# Aromatic Pocket, Acidic Rim: A Nanobody Against an ABM Domain Protein

The target was an ABM domain-containing protein from Myxococcota. Its binding site poses a mixed chemical problem: tryptophans, a tyrosine and a phenylalanine form a greasy, aromatic surface, while glutamates crowd its edge, with arginines and histidines close by. A binder must bury aromatic surface and answer negative charge without bringing its own positive charges too near the target's.

Both the structures and the binding effects described here are model predictions, so experiments might show something different. Whether any of these designs really binds is unknown.

Target sequence: MANMVIAVYRPREGHEARLLEVVREHVPALRRLGLATARPPVVLRAKDGSLLEIFEWVSAEAVEKAHHHPEVQKLWARFEEVCEWTPLGALEEAKVPFSHFDLVEF

Starting nanobody sequence: QVQLQESGGGLVQAGGSLRLSCVASGRISSWNVMVWFRQAPGKERKFVAAIQRRYTRYAESVKGRFTISRDNAKNTVHLQMNSLKPEDTAVYYCHSWLPYGPDDYWGKGTQVTVSS

Structure prediction before any mutation:
């Protein structure tokens, strides 16, 4: 069963542009590997510069496979260099009733 | 499924040191984020330190005094706490989650008490 996820990436200082580049490549790469669906991701920017990536895994098993897939691990190593994965609840936007975000288009 | 167990808490004089350990049982990946939080009586849980793979992050109040480290062979995360202050008195919790995964895990906590 397909499932949606909201991933949050807090850029390391000075790596904001590199983070955008990695995020642009992320879902297309997962799709080529059969791990993400054809649904286009939605990418948002929070006030603190974090990026939110909303995308659809083909299944819960695909998430598990991704964590052990050599090509995905190479991609996620690039994420690791430029950002920190952070909980959605850590965003200030998650703590107020009606948050607005900037849309990021590629 | 992951279970987390903290140890190493206790009573220590100000200026002293303690080393906390958090042992994970079950399957845990090097991609898991391992976090220490602390909670003083009547206060909210507060971030202390985190480690993911080789990257670490610290709360400003502990930077330079506390060191988080990870032993993947033993599925263990440590928090070395030096130059302890009475303000460090709290229950310390280990927390773990995997990016893109739906689940997170908390330990039961270990008490640290720093006397003046």
């Amino acid at each position: 069963m397909a499932n949606m996820v909201i991933a949050v990436y807090r850029p390391r200082e000075g790596h904001e542009a590199r983070l955008l580049e990695v995020v642009r490549e992320h879902v297309p790469a997962l799709r080529r590997l059969g791990l993400a669906t054809a649904r286009p991701p939605v990418v948002l920017r929070a006030k603190d510069g974090s990026l939110l990536e909303i995308f659809e895994w083909v299944s819960a098993e695909a998430v598990e496979k991704a964590h052990h897939h050599p090509e995905v691990q190479k991609l996620w190593a690039r994420f690791e260099e430029v950002c920190e994965w952070t909980p959605l609840g850590a965003l200030e936007e998650a703590k107020v009733p009606f948050s607005h975000f900037d849309l990021v288009e590629f | 499924q992951v279970q987390l167990q903290e140890s190493g808490g206790g009573l220590v004089q100000a200026g002293g040191s303690l080393r906390l350990s958090c042992v994970a049982s079950g399957r845990i990946s090097s991609w898991n984020v391992m976090v220490w939080f602390r909670q003083a009586p009547g206060k909210e849980r507060k971030f202390v330190a985190a480690i993911q793979r080789r990257y670490t992050r610290y709360a400003e109040s502990v930077k330079g005094r506390f060191t988080i480290s990870r032993d993947n062979a033993k599925n263990t995360v440590h928090l070395q706490m030096n130059s302890l202050k009475p303000e460090d008195t709290a229950v310390y919790y280990c927390h773990s989650w995997l990016p893109y995964g739906p689940d997170d895990y908390w330990g039961k906590g270990t008490q640290v008490t720093v006397s003046s």

Residues are numbered sequentially along each chain, not by an antibody scheme. In the starting design, the binder's Tyr100, in CDR3, sat among the target's Ala7, Tyr9, His26, Phe55, Trp57, His67, Trp76 and Trp85. Arginines in CDR1 and CDR2 faced the target's Glu64, Glu80 and Glu84.

## 1. Trp31Leu

Introducing Trp31Leu was predicted to lower binding to the target, so the working design stayed as it was. Trp31, in CDR1, had packed against the target's Gln73, Trp76 and Trp85; Leu31 kept no steady contact. In CDR2, Arg54 also exchanged its salt bridge with Glu80 for one with Glu81. Leucine's smaller, non-aromatic side chain probably could not replace the indole's broad surface beside two target tryptophans.

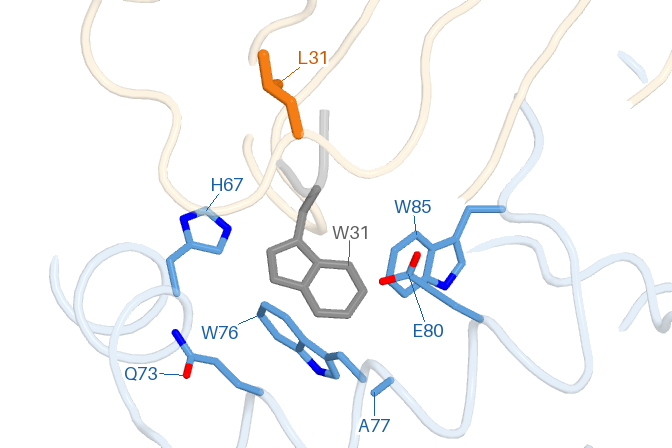
Close-up of Trp31Leu near the target's Gln73, Trp76 and Trp85, with the old side chain gray, the new one orange and target residues blue. These views use one predicted model apiece and draw its polar contacts as dashes; the text follows the consensus of the predictions, so the two can differ.

## 2. Ser29Asp + Trp31Tyr + Gly101Lys

Predicted binding strength for the Ser29Asp + Trp31Tyr + Gly101Lys variant seemed far lower than for the working design, which was retained. The new contacts looked favorable: Asp29 hydrogen-bonded to the target's His67, and Lys101, in CDR3, formed a salt bridge with Glu64. Tyr31 still packed on Gln73 and Trp76 but lost Trp85, while Arg54 lost its salt bridge with Glu80. Those losses may have contributed, but the contacts do not fully explain so large a drop.

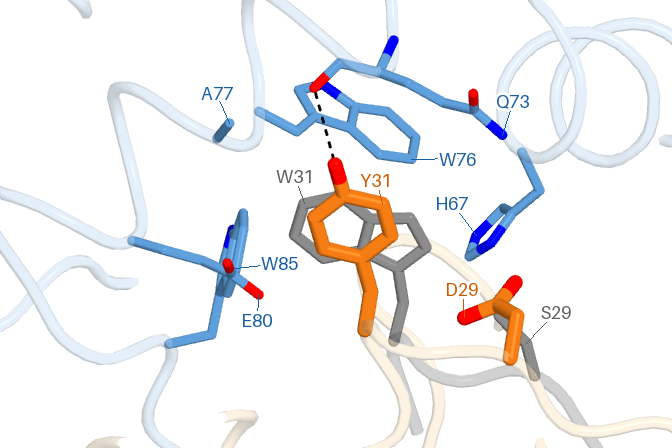
Close-up of Trp31Tyr and Ser29Asp near the target's His67, Gln73, Trp76 and Trp85.

## 3. Arg53Lys + Trp97Arg + Tyr100Asp

For the binder in complex with the target, the Arg53Lys + Trp97Arg + Tyr100Asp variant was predicted to be a strongly affinity-reducing change, and it was set aside. Arg53 had paired with the target's Glu80, Trp97 had covered Trp85, Thr86 and Pro87, and Tyr100 had filled the aromatic pocket. The model reached no dependable pose for the variant, so its new contacts cannot be read. A likely contributor was the charged aspartate replacing an aromatic ring in a largely greasy pocket.

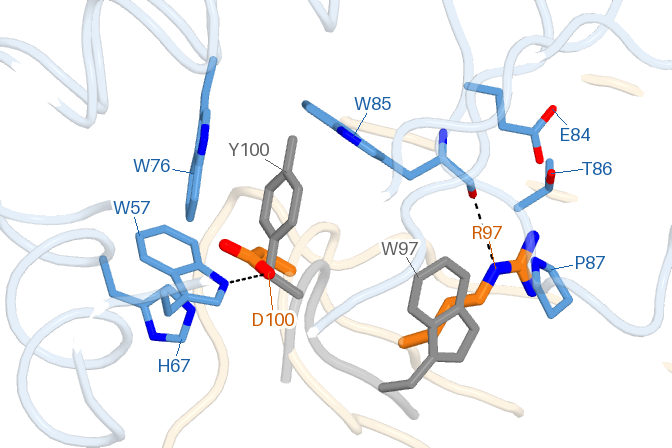
Close-up of Tyr100Asp and Trp97Arg near the target's Trp57, Trp76, Trp85 and Pro87.

## 4. Arg27Asn + Arg53Trp + Arg57Val

Bottom line on Arg27Asn + Arg53Trp + Arg57Val: much poorer predicted binding, with the working design unchanged. The three arginines had made salt bridges to the target's Glu64, Glu80 and Glu84, respectively. None of the replacements carries a positive charge, which plausibly left those glutamates unanswered. The variant's placement on the target was itself uncertain, and the three effects cannot be separated.

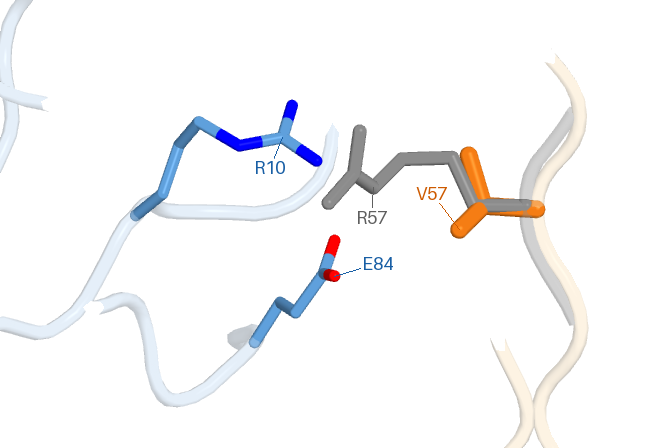
Close-up of Arg57Val, laid onto the earlier design's pose, near the target's Arg10 and Glu84.

## 5. Leu98Val

With Leu98Val in place, predicted binding to the target was weaker than for the working design, so leucine remained. This CDR3 residue packed on the target's His67 both before and after. The differences appeared next door: Tyr100 lost its packing on His67 and its hydrogen bond to Trp85, while Trp31 gained contact with Ala77. The smaller valine may have let the loop settle differently, at the expense of Tyr100's polar contact.

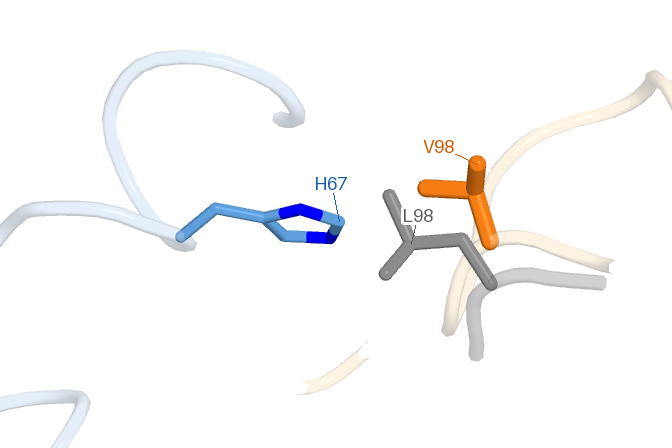
Close-up of Leu98Val near the target's His67.

## 6. Arg57Lys + Leu98Arg + Pro99Arg

Introducing Arg57Lys + Leu98Arg + Pro99Arg was predicted to lower binding to the target by a large margin, and the variant was not adopted. Lys57 kept the salt bridge to the target's Glu84 but lost packing there. Arg98 touched Val63 and His67, and Arg99 preserved proline's backbone hydrogen bond to His67 and its packing on Trp85. Meanwhile, Trp97 lost Trp85 and Thr86, and Trp31 lost Gln73. Two bulky, charged residues in CDR3 may have disturbed the neighboring aromatic packing.

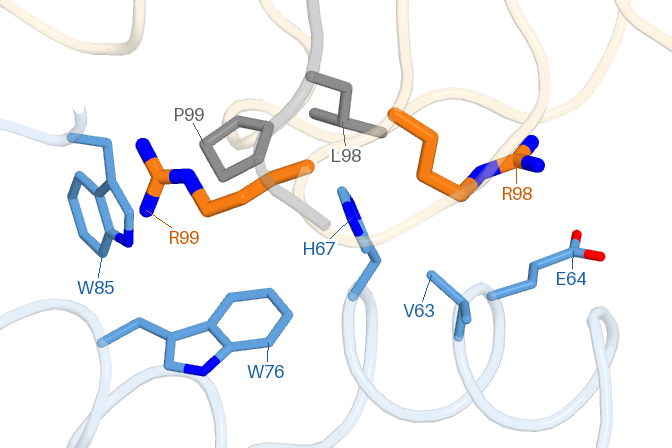
Close-up of Pro99Arg and Leu98Arg near the target's Val63, His67 and Trp85.

## 7. Tyr55Leu + Arg57Ile + Leu98Phe

Predicted binding strength for the Tyr55Leu + Arg57Ile + Leu98Phe variant seemed far lower than for the working design, which again stood. In CDR2, Tyr55 had packed on the target's Arg12 and Glu80, and Arg57 had bridged to Glu84; in CDR3, Leu98 had met His67. No trustworthy pose emerged to show what replaced these contacts. Isoleucine's inability to pair with Glu84 is one plausible cause, though the substitutions were never separated.

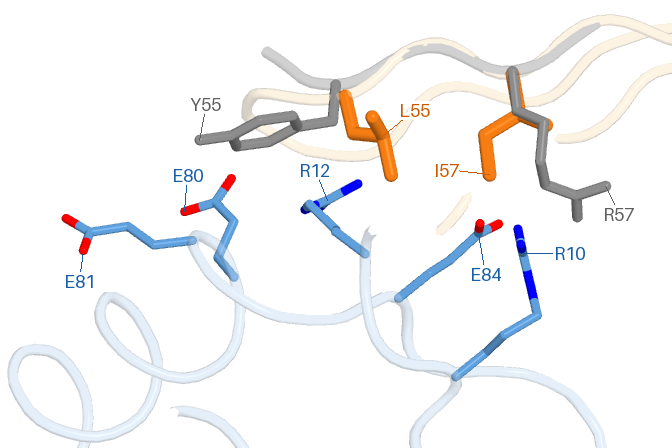
Close-up of Tyr55Leu and Arg57Ile, laid onto the earlier design's pose, near the target's Arg12, Glu80 and Glu84.

## 8. Ser29Asp + Val33Ile + Gly101Lys

For the binder in complex with the target, the Ser29Asp + Val33Ile + Gly101Lys variant was predicted to be an affinity-enhancing change, and it became the working design. Ser29 had made no steady contact; Asp29 hydrogen-bonded to and packed on the target's His67. Gly101 had only grazed Val63, whereas Lys101 packed on Val63, Glu64 and His67 and formed a salt bridge with Glu64. Ile33 made only slight contact with Trp85. The added polar and charged contacts probably helped, but the credit belongs to the set.

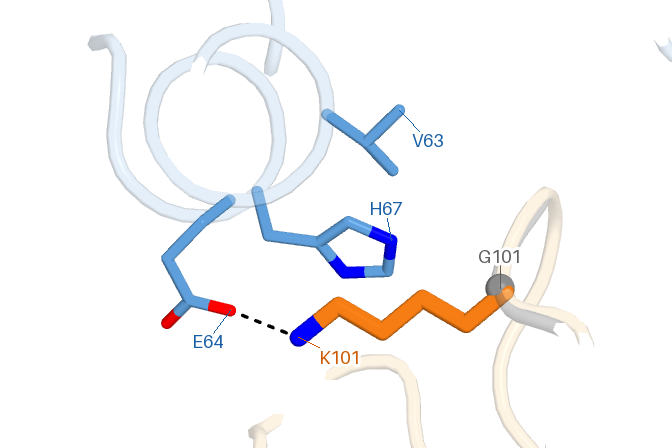
Close-up of Gly101Lys near the target's Val63, Glu64 and His67.

## 9. Trp31Phe + Arg57Thr + Trp97Ile

Bottom line on Trp31Phe + Arg57Thr + Trp97Ile: poorer predicted binding, and no change to the working design. Phe31 held much of the tryptophan's packing, exchanging the target's Glu80 for Ala77. Thr57 replaced a salt bridge to Glu84 with a hydrogen bond. Ile97 lost all steady contact with Trp85, Thr86 and Pro87, and Tyr100 also came away from Trp85. Loss of aromatic surface at position 97 may have mattered, although three changes were made together.

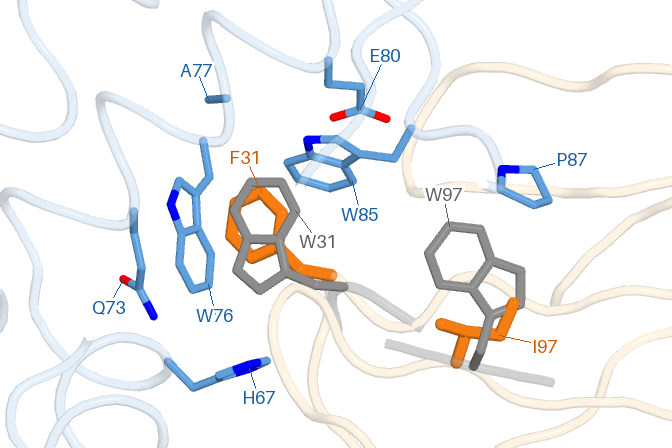
Close-up of Trp31Phe and Trp97Ile near the target's Gln73, Trp76, Trp85 and Pro87.

## 10. Trp31Leu + Arg53Ser + Tyr100Phe

With Trp31Leu + Arg53Ser + Tyr100Phe in place, predicted binding to the target was weaker than for the working design, which was kept. Leu31 retained packing on Trp76 and Glu80 but lost Gln73 and Trp85. Ser53 still touched Glu80 without the salt bridge. Phe100 preserved all of tyrosine's packing in the pocket yet lost its hydrogen bonds to Tyr9 and Trp85. Phenylalanine has no hydroxyl, so lost polar contact probably formed part of the cost.

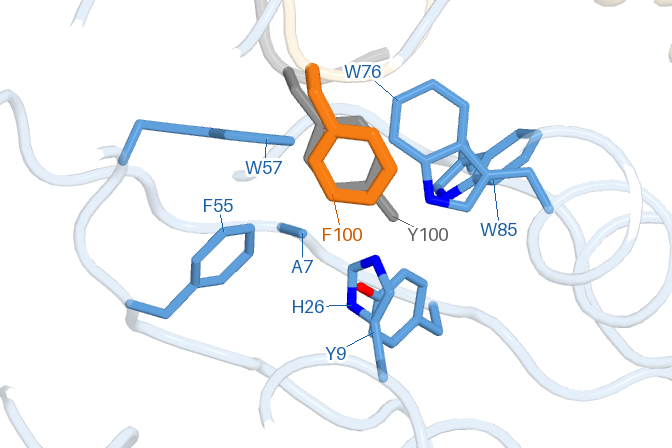
Close-up of Tyr100Phe near the target's Tyr9, His26, Trp57, Trp76 and Trp85.

## 11. Asp29Tyr + Trp31Ser + Arg57Asn

Introducing Asp29Tyr + Trp31Ser + Arg57Asn was predicted to lower binding to the target severely, so none of the three was carried forward. Tyr29 left the target's His67 and hydrogen-bonded to His68 instead. Ser31 made only passing contact with Gln73, Glu80 and Trp85, and Asn57 lost Glu84 altogether. Trp97 also gave up Trp85 and Thr86. Small, polar serine was probably a poor substitute for tryptophan's aromatic surface.

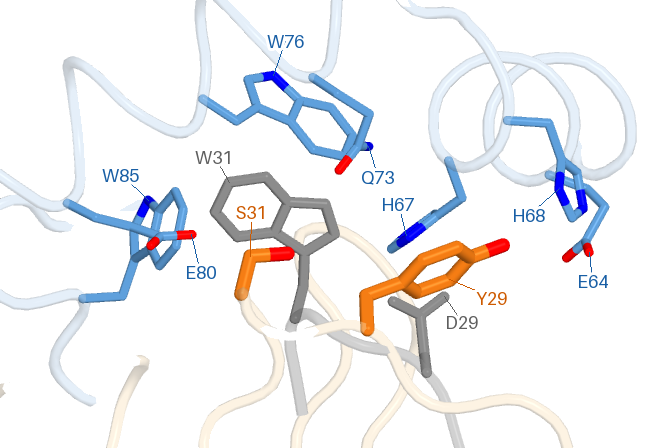
Close-up of Trp31Ser and Asp29Tyr near the target's His67, His68, Gln73 and Trp85.

## 12. Tyr55Ile + Arg57Tyr + Tyr100Thr

Predicted binding strength for the Tyr55Ile + Arg57Tyr + Tyr100Thr variant seemed far lower than for the working design, which was left alone. Tyr55 had packed on the target's Arg12 and Glu80, Arg57 had paired with Glu84, and Tyr100 had occupied the aromatic pocket. The modelled complex was too uncertain to reveal the new contacts. Threonine, much smaller and not aromatic, probably could not fill the space tyrosine had occupied.

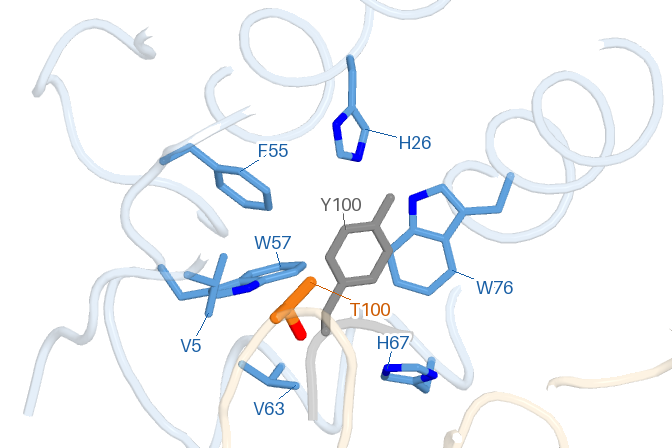
Close-up of Tyr100Thr near the target's His26, Phe55, Trp57 and Trp76.

## 13. Trp31Ser + Gln52Arg + Tyr55Arg

For the binder in complex with the target, the Trp31Ser + Gln52Arg + Tyr55Arg variant was predicted to be a strongly affinity-reducing change, and it was dropped. Arg52 gained a salt bridge with the target's Glu80 while still packing on Trp85. Arg55 also reached Glu80, but lay near Arg12, a like charge. Ser31 made no steady contact, and Asp29 lost His67. The new bridge apparently did not compensate for the missing aromatic contact and the added repulsion.

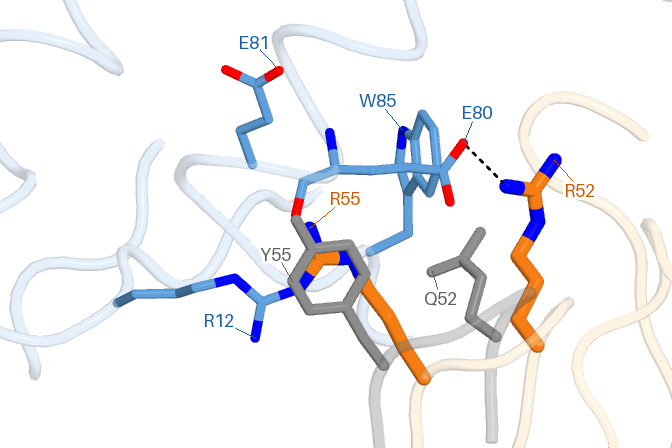
Close-up of Tyr55Arg and Gln52Arg near the target's Arg12, Glu80 and Trp85.

## 14. Leu98Val

Bottom line on Leu98Val, now tried beside Asp29, Ile33 and Lys101: improved predicted binding, and valine entered the working design. Val98 packed on the target's His67, just as Leu98 had, and no other contact was recorded as changing. The same substitution had been unfavorable in the starting design, so its effect seems to depend on its surroundings. The contacts do not say why.

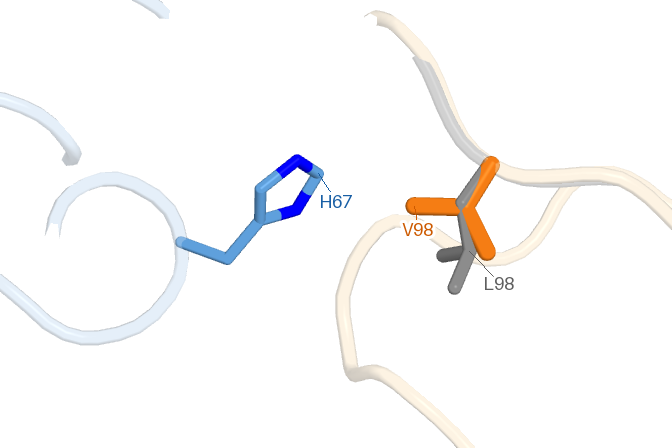
Close-up of Leu98Val near the target's His67.

## 15. Asp29Ser + Trp31Phe + Val98Leu

With Asp29Ser + Trp31Phe + Val98Leu in place, predicted binding to the target was far weaker than for the working design, which did not change. Ser29 kept both the hydrogen bond to and packing on His67, and Phe31 even added Ala77 and Glu80 to its neighbors. Leu98, however, only brushed His67, while Trp97 lost Trp85 and Thr86. The loosened CDR3 packing may account for part of the decline, but not clearly for its size.

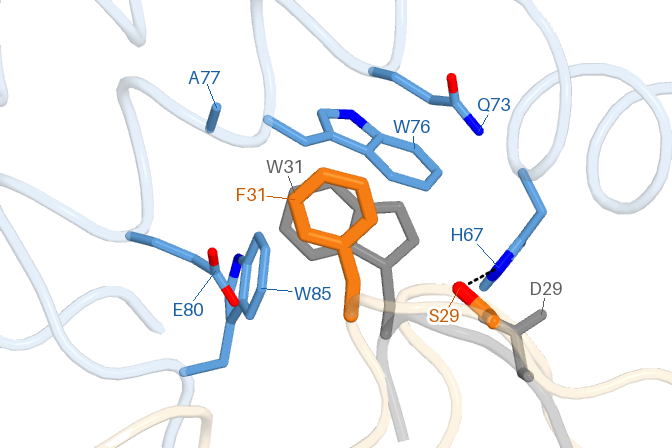
Close-up of Trp31Phe and Asp29Ser near the target's His67, Gln73, Trp76 and Trp85.

## 16. Trp31Tyr + Asn32Leu + Tyr55Ser

Introducing Trp31Tyr + Asn32Leu + Tyr55Ser was predicted to raise binding to the target, and all three substitutions were carried forward. Tyr31 kept Gln73, Trp76 and Trp85 and added His67. Ser55 gave up Arg12 and Glu80 for packing on and a hydrogen bond to Glu84. Position 32 made no steady contact before or after. The retained aromatic ring and new polar contact may have helped, although Gln52 lost Trp85 and the individual contributions remain unknown.

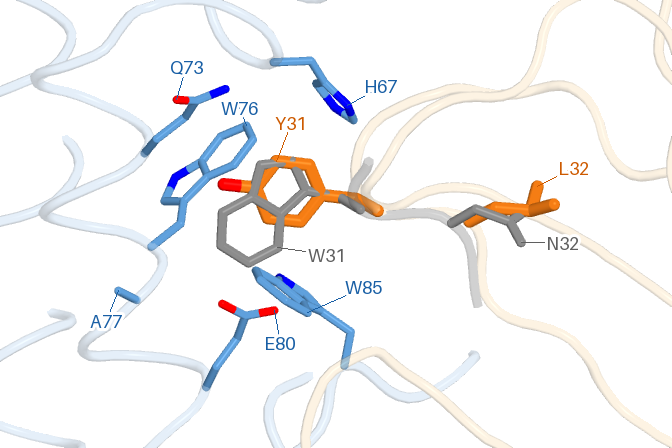
Close-up of Trp31Tyr and Asn32Leu near the target's His67, Gln73, Trp76 and Trp85.

## 17. Arg53Pro + Arg57Lys + Tyr100Met

Predicted binding strength for the Arg53Pro + Arg57Lys + Tyr100Met variant seemed far lower than for the working design, which remained in place. Arg53 had bridged to the target's Glu80, Arg57 to Glu84, and Tyr100 had combined pocket packing with hydrogen bonds to Tyr9 and Trp85. The variant's pose was not reliable enough to interpret. Proline cannot supply arginine's charge, and methionine lacks tyrosine's ring and hydroxyl; either loss could have contributed.

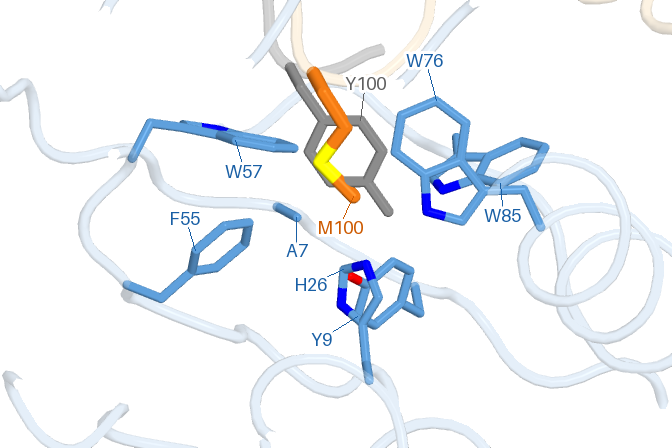
Close-up of Tyr100Met near the target's Tyr9, Phe55, Trp57, Trp76 and Trp85.

## The final design

The best design overall was the one formed by Trp31Tyr + Asn32Leu + Tyr55Ser on top of the earlier accepted changes. Relative to the start it carried Ser29Asp, Trp31Tyr, Asn32Leu, Val33Ile, Tyr55Ser, Leu98Val and Gly101Lys, and its predicted binding was far stronger.

Final nanobody sequence: QVQLQESGGGLVQAGGSLRLSCVASGRIDSYLIMVWFRQAPGKERKFVAAIQRRSTRYAESVKGRFTISRDNAKNTVHLQMNSLKPEDTAVYYCHSWVPYKPDDYWGKGTQVTVSS

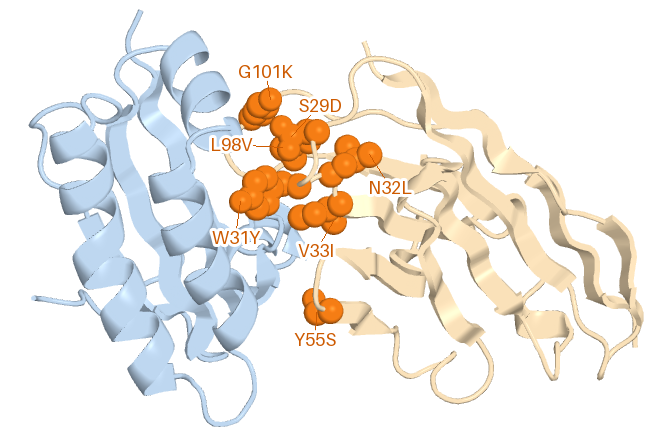
The whole final complex, with the target pale blue, the binder pale orange and the side chains that differ from the start shown as orange spheres.

## What this target wants from a binder

The predictions favor tyrosine at position 100, where its ring fills the pocket around Tyr9, Phe55, Trp57, Trp76 and Trp85 and its hydroxyl allows polar contact. Aspartate, phenylalanine, threonine and methionine there all appeared in weaker variants, though never alone. Position 31 favors an aromatic residue. Leucine alone was unfavorable, and phenylalanine and serine came only in losing combinations. Tyrosine featured in both a losing and a winning set, so context matters. Trp97 is best kept for Trp85, Thr86 and Pro87, since arginine and isoleucine both accompanied losses.

Around the acidic rim, the predictions favor arginine at 53 for Glu80 and at 57 for Glu84. Every variant that replaced either was weaker, including those with lysine, but other changes were always present. Serine at 55 suits the final arrangement beside Glu84, while leucine, isoleucine and arginine there belonged to much weaker sets. Near His67 and Glu64, Asp29 and Lys101 form a useful polar and charged pair of contacts, though the same two residues also appeared in an unfavorable combination. Valine at 98 is favored only in the later background.

What to avoid, then, is shrinking the aromatic contacts, placing a charge in the pocket at position 100, removing the arginines that face glutamates, or crowding Arg12 with more positive charge. Where substitutions came together, these remain cautious inferences, best tested one at a time.